# Side-chain substitutions in a minibinder against an ester cyclase

The target was an ester cyclase from Alphaproteobacteria.

Target sequence: MTLSREAMDRKMDQHFGYEARDDIVGWPLGPSHGREGARPFYEALFGDLKDGEVRCLRRLYGEDFLVDDSLWRGHAPGRPFGIEGQGRPLEFRLLHVVEFDGGGDIRRENVWVDLAAIQAQLT

Starting binder, 71 residues: MSEKFKEFLEQNKENVLENVEYFGLDDEQMEELAEMVLRNDSELLELMIEELGLEDPDEAVEEFVRRVKES

Computed backbone of the complex, before any changes:
């Protein structure tokens, strides 16, 4: 019943760009509010971004979870944080803690986004 | 020590510890997660350097890991 490292890697790679971000915890700017409190902010942020590519820096594996420390790189045609992006290049770190169910699907996801780095690049 | 720093520090510590307990992380995994959490939070990292008089980000990571382990 234990997922292989390769199966977790494939699912995580497939997940980038995936909409299953219902359980966001650990926002750096305030207390966790679960999926309902953090989700609209997270969705709005990535709605202002384009052409994203994710480069894995490091992964840590358990039996039914992984931690993915990655670098997102792309452009900001919208207004992340209300700051006009003007299509400028943008690069920032993402941290995911992802739990898998017995079928190998993502059951729970915690995401940290380095918001201060985004803000510094666009101001 | 500012209220913002105290609040950010405690929130990030609690986030790491919640995952340690939930997933049953060993000490090495806990230390790696704590490092990754701090390095993904540039604001807290900078506050640690400023508020605690540290020299660089590596020292801040060491201090954050120590505080997580003490909890």
């Amino acid at each position: 019943m234990t997922l292989s490292r390769e199966a977790m890697d494939r699912k995580m790679d497939q997940h980038f760009g995936y909409e299953a971000r219902d359980d966001i915890v650990g926002w750096p700017l305030g207390p966790s509010h679960g999926r309902e409190g953090a989700r609209p902010f997270y969705e709005a942020l990535f709605g202002d971004l384009k052409d994203g590519e994710v480069r894995c820096l490091r992964r840590l594996y358990g039996e039914d979870f992984l931690v993915d420390d990655s670098l997102w790189r792309g452009h900001a045609p919208g207004r992340p944080f209300g700051i006009e992006g003007q299509g400028r290049p943008l690069e920032f770190r993402l941290l995911h803690v992802v739990e898998f169910d017995g079928g190998g699907d993502i059951r729970r996801e915690n995401v940290w986004v380095d918001l201060a780095a985004i803000q510094a690049q666009l101001t | 020590m500012s209220e913002k720093f105290k609040e950010f520090l405690e929130q990030n510590k609690e986030n790491v510890l919640e995952n340690v307990e939930y997933f049953g992380l060993d000490d090495e995994q806990m230390e790696e997660l704590a490092e990754m959490v701090l390095r993904n939070d540039s604001e807290l990292l900078e506050l640690m350097i400023e508020e605690l008089g540290l020299e660089d980000p590596d020292e801040a990571v060491e201090e954050f890991v120590r505080r997580v382990k003490e909890s």

All structures and binding outcomes described here were computed rather than measured.

## 1. E43F

The predicted outcome of E43F for engagement of the target was essentially no change. E43, in binder helix 3, only grazed target A116, and phenylalanine did the same. The position appeared too peripheral to profit from a hydrophobic ring, and the starting design remained the running best.

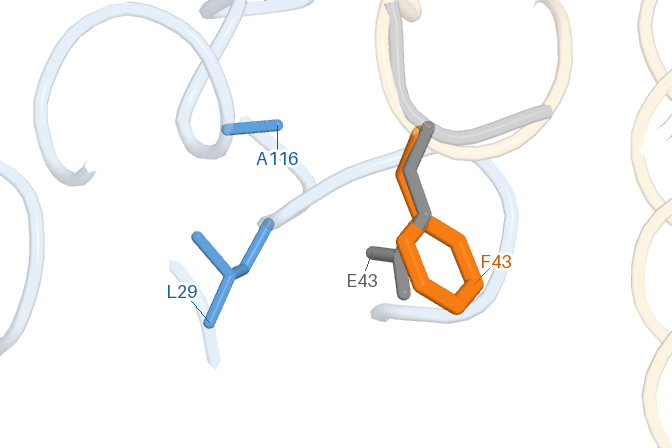
E43F near target L29 and A116, with the old side chain in gray, the new one in orange and target residues in blue. Each close-up shows one of several predicted models, with close polar atoms joined by dashes; the text goes by what most predictions agree on, which may be fewer bonds.

## 2. S42Y

Put simply, S42Y was predicted to make the binder stick far less tightly. S42, in helix 3, had hydrogen-bonded to target D114 through both backbone and side chain. The variant could not be placed reliably on the target, perhaps because the bulky ring prevented that close approach. Serine was retained.

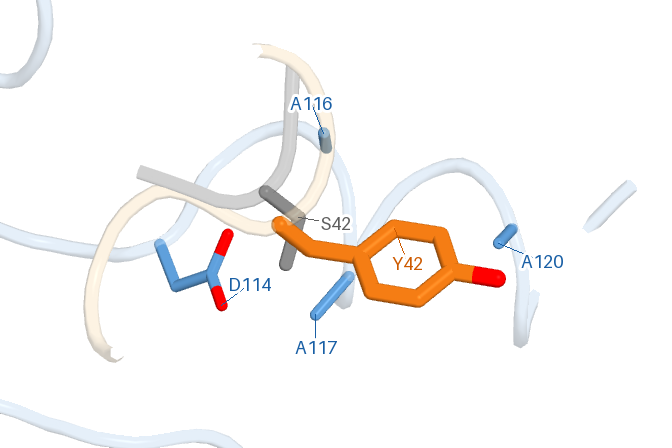
S42Y beside target D114, A116, A117 and A120.

## 3. M36Y

M36Y was likely a setback for predicted binding. From helix 2, M36 had packed against target R58, L60, V67, D69 and L95. Tyrosine kept these neighbours except L60, suggesting that a rigid ring followed the surface less well than flexible methionine. It was not kept.

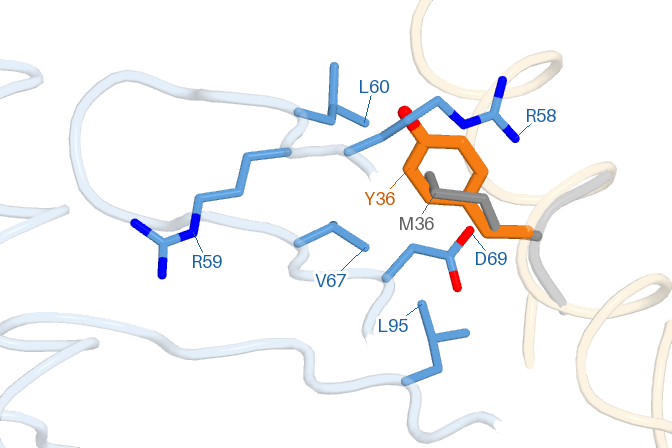
M36Y among target R58, L60, V67, D69 and L95.

## 4. M36F

When M36F was evaluated, the binder was predicted to bind more weakly than the running best. Phenylalanine, like tyrosine, lost target L60 while keeping the other contacts. Since omitting the hydroxyl did not restore the fit, the ring itself was the probable difficulty. Methionine stayed.

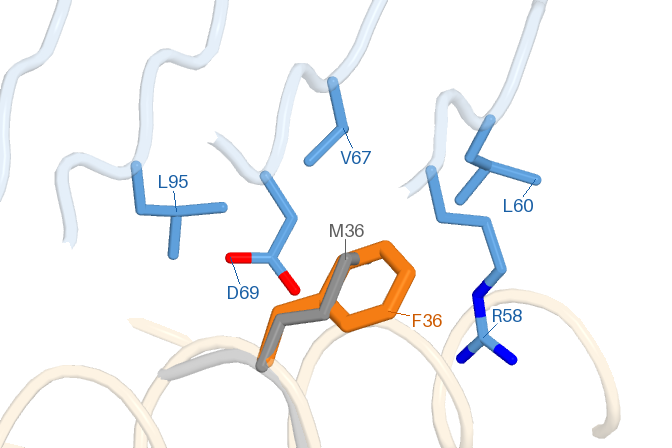
M36F with target R58, L60, V67, D69 and L95.

## 5. N15Q + Q29L + M36L + N40R

Due to N15Q + Q29L + M36L + N40R, the modelled interaction was severely undermined. N15, in helix 1, had rested on target W112. In helix 2, Q29 had touched target L60, M36 had covered the patch around target V67, and N40 had hydrogen-bonded to target D69 and the L94 backbone. No dependable complex emerged, and the set was dropped without any one substitution being identifiable as the cause.

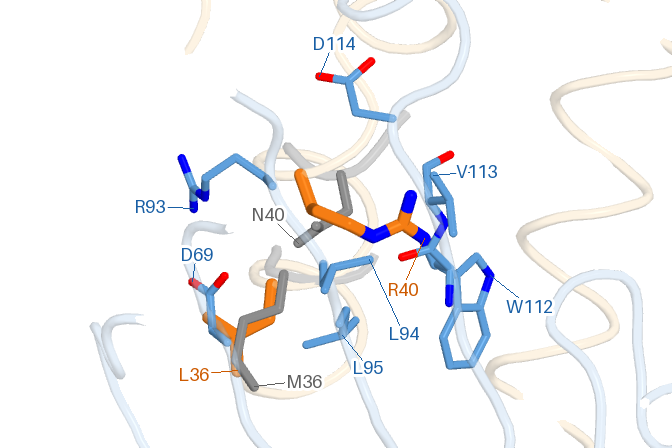
N40R and M36L near target D69, R93, L95, W112 and D114.

## 6. E18K + F23M + Q29N + L33K

The E18K + F23M + Q29N + L33K change greatly hurt predicted binding. E18, in helix 1, had no stable partner, but F23 in the same helix had packed on target F65, V97 and E99. Q29 and L33, in helix 2, had met target L60 and V67, respectively. The variant's placement was uncertain, and it was discarded. Removing a ring and putting a charge against valine may both have disrupted hydrophobic packing.

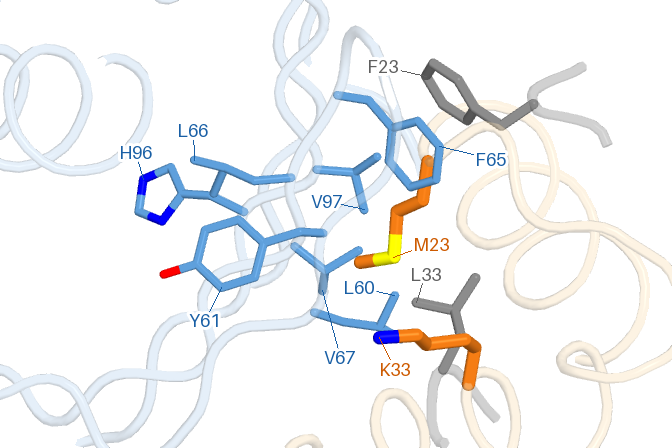
F23M and L33K, laid onto the earlier design's pose, near target L60, F65, V67 and V97.

## 7. N40R

The predicted outcome of N40R for engagement of the target was a loss. Arginine still packed on target R93 and L95 and reached W112 and V113, but gave up the hydrogen bonds to D69 and the L94 backbone. Binder V37 also lost contact with target W112. The longer reach apparently did not compensate for a short amide's well-placed bonds, so N40 was retained.

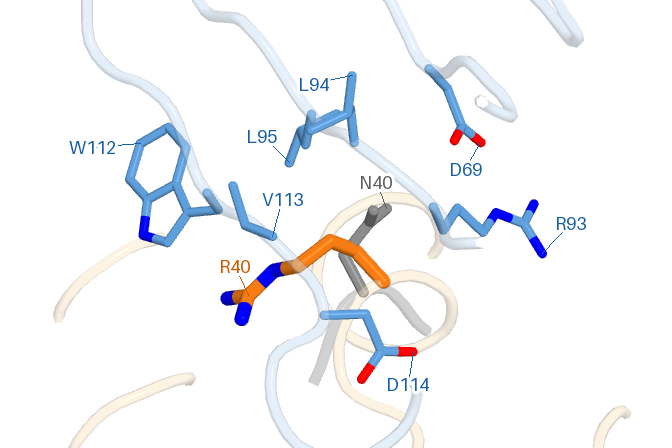
N40R among target D69, R93, L94, L95, W112 and V113.

## 8. N15K + E18L + Y22L + N40D

Put simply, N15K + E18L + Y22L + N40D was expected to make the binder stick much less tightly. The model settled on no credible arrangement, and the set was rejected. In helix 1, lysine replaced the amide resting on target W112, and Y22L removed the hydroxyl available to target E99. N40D put a negative charge where asparagine had bonded to target D69. Any of these could have contributed.

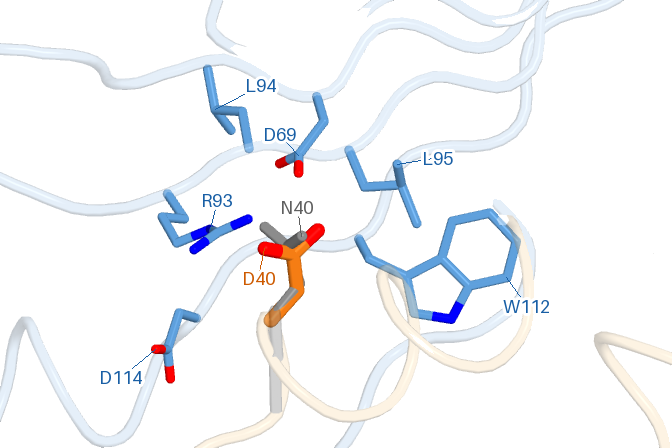
N40D, laid onto the earlier design's pose, near target D69, R93, L94 and L95.

## 9. N19Q

N19Q was likely an improvement in predicted binding. N19, in helix 1, had only brushed target V97, R108, N110 and W112. Glutamine hydrogen-bonded to N110 and packed on W112, presumably because its extra methylene carried the same amide group across the gap. This variant became the running best.

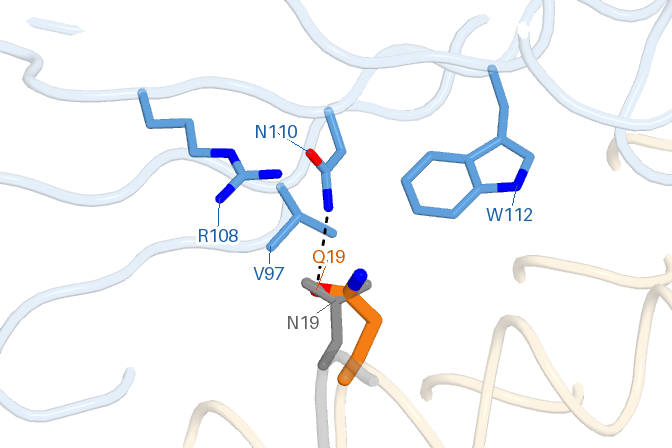
N19Q facing target V97, R108, N110 and W112.

## 10. N15Q

On evaluation of N15Q, the binder was predicted to bind more strongly than the running best. In the N19Q background, N15 had only skimmed target W27, P31 and W112. Glutamine packed on target L29 and W112 and hydrogen-bonded to the latter, while binder E32 gained a salt bridge to target R58.

Extra reach again seemed useful, although the same substitution had been part of the unfavorable set in variant 5. The design carrying both glutamines became the running best.

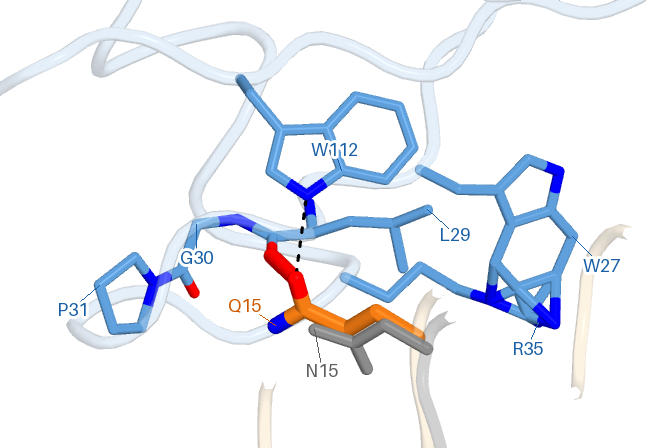
N15Q near target W27, L29, P31 and W112.

## 11. D41N

With D41N, the modelled interaction was essentially undisturbed. In the loop between helices 2 and 3, aspartate and asparagine alike made only glancing contact with target D114. Removing the negative charge brought no evident benefit, and the substitution was not carried forward.

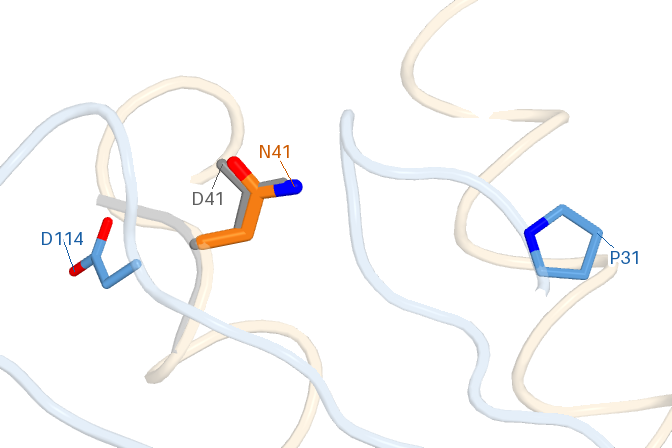
D41N near target P31 and D114.

## 12. N40R

The N40R change, now made alongside both glutamines, badly hurt predicted binding. Arginine extended to target W112, V113 and D114 but again forfeited the hydrogen bonds to D69 and L94. Binder V37 lost target W112, and binder E32 lost its salt bridge to target R58. New contacts from binder Q15 to target W27 and from binder E18 to target R35 evidently fell short of compensating. N40 stayed.

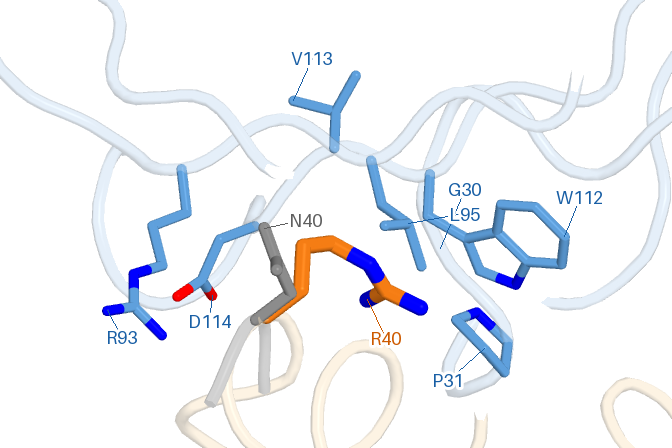
N40R with target R93, L95, W112, V113 and D114.

## 13. N40F

The predicted outcome of N40F for engagement of the target was a large loss. The variant had no trustworthy binding position and was set aside. Phenylalanine could not reproduce the amide's hydrogen bonds to target D69 and L94. Together with the arginine results, this suggested that the site, in this pose, preferred a compact polar side chain.

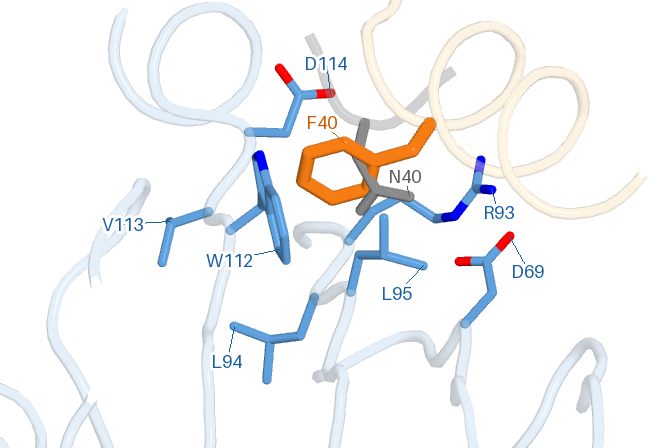
N40F near target D69, R93, L94, L95 and W112.

## 14. Q11V + Q19N + L25Q + N40E

Put simply, Q11V + Q19N + L25Q + N40E was predicted to loosen the binder's hold greatly. Q11, in helix 1, had no lasting contact by this stage. However, Q19N shortened a side chain lying on target W112, L25Q made the loop residue against target F65 polar, and N40E brought a carboxylate near target D69. No convincing complex was obtained to separate these possible causes, and none of the substitutions was kept.

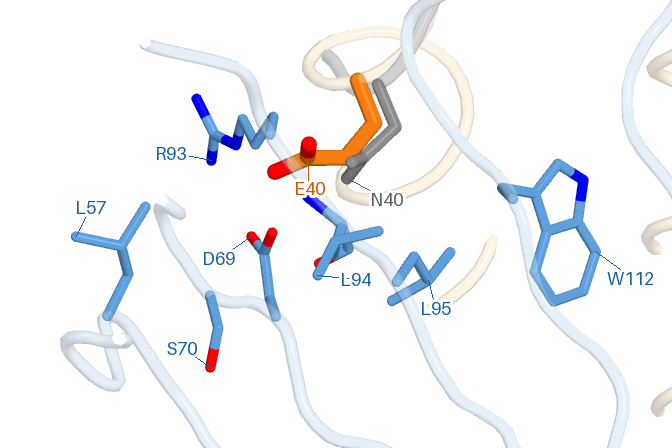
N40E, laid onto the earlier design's pose, near target D69, R93, L94 and L95.

## 15. E18T + L25A + E35Q + E43L

E18T + L25A + E35Q + E43L was likely a major setback for predicted binding. A25 hardly reached target F65, on which leucine had packed, and E35Q in helix 2 removed a salt bridge to target R58. Positions 18 and 43 contributed little before or after. Binder Q29 gained a hydrogen bond to the target Y61 backbone, but the lost packing and charge pairing plausibly outweighed it. The running best was unchanged.

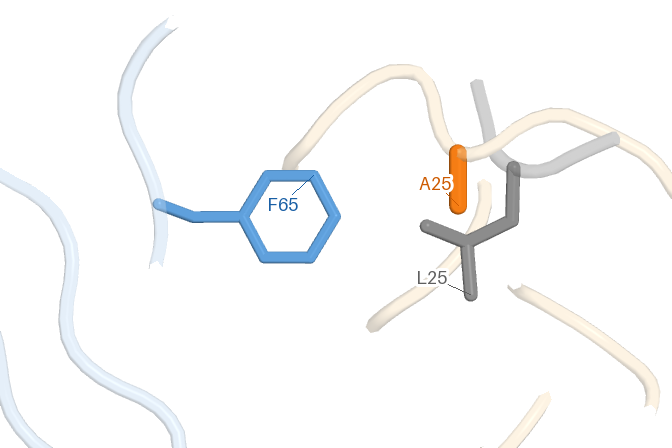
L25A opposite target F65.

## 16. E32R

When E32R was evaluated, the binder was predicted to bind far more weakly than the running best. E32, in helix 2, had paired with target R58 and packed on L60, whereas arginine found no steady partner. The binder shifted, and its R39 and N40 lost contact with target R93. Repulsion from target R58 was a plausible cause, and the substitution was dropped.

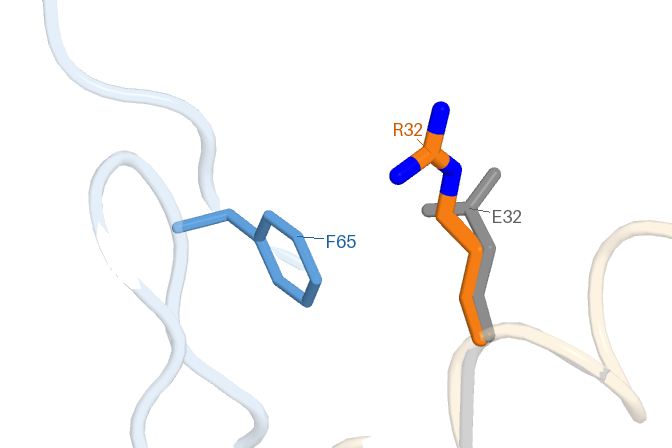
E32R with target F65, the old binder being laid onto the new pose.

## 17. F23H + L25M + D27E + E32A

Due to F23H + L25M + D27E + E32A, the modelled interaction was reinforced, and the variant became the running best. H23 kept target F65 and V97 but lost E99, while M25 added V97 to its contact with F65. Position 27, in helix 2, remained without a partner. A32 gave up the salt bridge to target R58, showing that this pairing was dispensable in this combination.

The binder also shifted. Its E28 now packed on target L60, and its Q29 met target F65 and hydrogen-bonded to the Y61 backbone. Binder E35 and M36 left target R58, and M36 also left L60. The gain may have come from this reseating, and no single substitution could be credited.

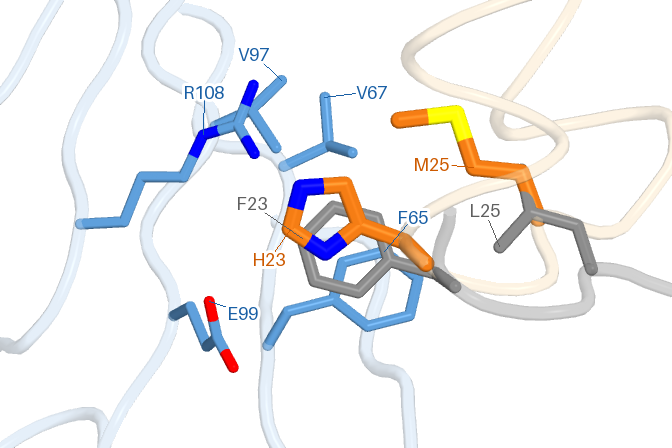
F23H and L25M against target F65, V67, V97 and E99.

## The resulting design and the target's preferences

The best design overall was variant 17, carrying N15Q + N19Q + F23H + L25M + D27E + E32A. It was predicted to bind far better than the starting design, with a confidently modelled interface.

Final sequence: MSEKFKEFLEQNKEQVLEQVEYHGMDEEQMEALAEMVLRNDSELLELMIEELGLEDPDEAVEEFVRRVKES

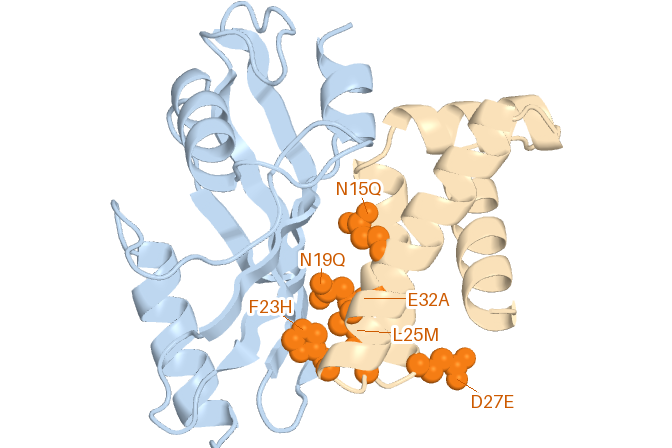
The whole final complex, with the target in pale blue, the binder in pale orange and side chains differing from the start as orange spheres.

The predictions favored glutamines at binder positions 15 and 19, long enough to pack on target W112 and hydrogen-bond to W112 and N110, respectively. Binder Y22 supplied a hydrogen bond to target E99. Target F65 and V97 were covered by a ring at binder position 23 and a long hydrophobic side chain at 25, with binder Q29 bonding to the Y61 backbone nearby.

In the final pose, binder L33, M36 and V37 gathered on target W112, and flexible M36 also spanned target R93 to L95. Binder E35 paired with target R93, although binder R39 lay close to that same positive charge. The compact polar binder residues N40 and S42 had changed partners, now hydrogen-bonding to the target V113 backbone and Q119, respectively.

In the earlier pose, where they were tested, the predictions disfavored aromatic rings at binder positions 36, 40 and 42, and arginine at 32 or 40, while the single substitutions at 41 and 43 made little difference. Overall, they favored hydrophobic cover for the target's exposed strands, bordered by polar side chains just long enough to reach their partners.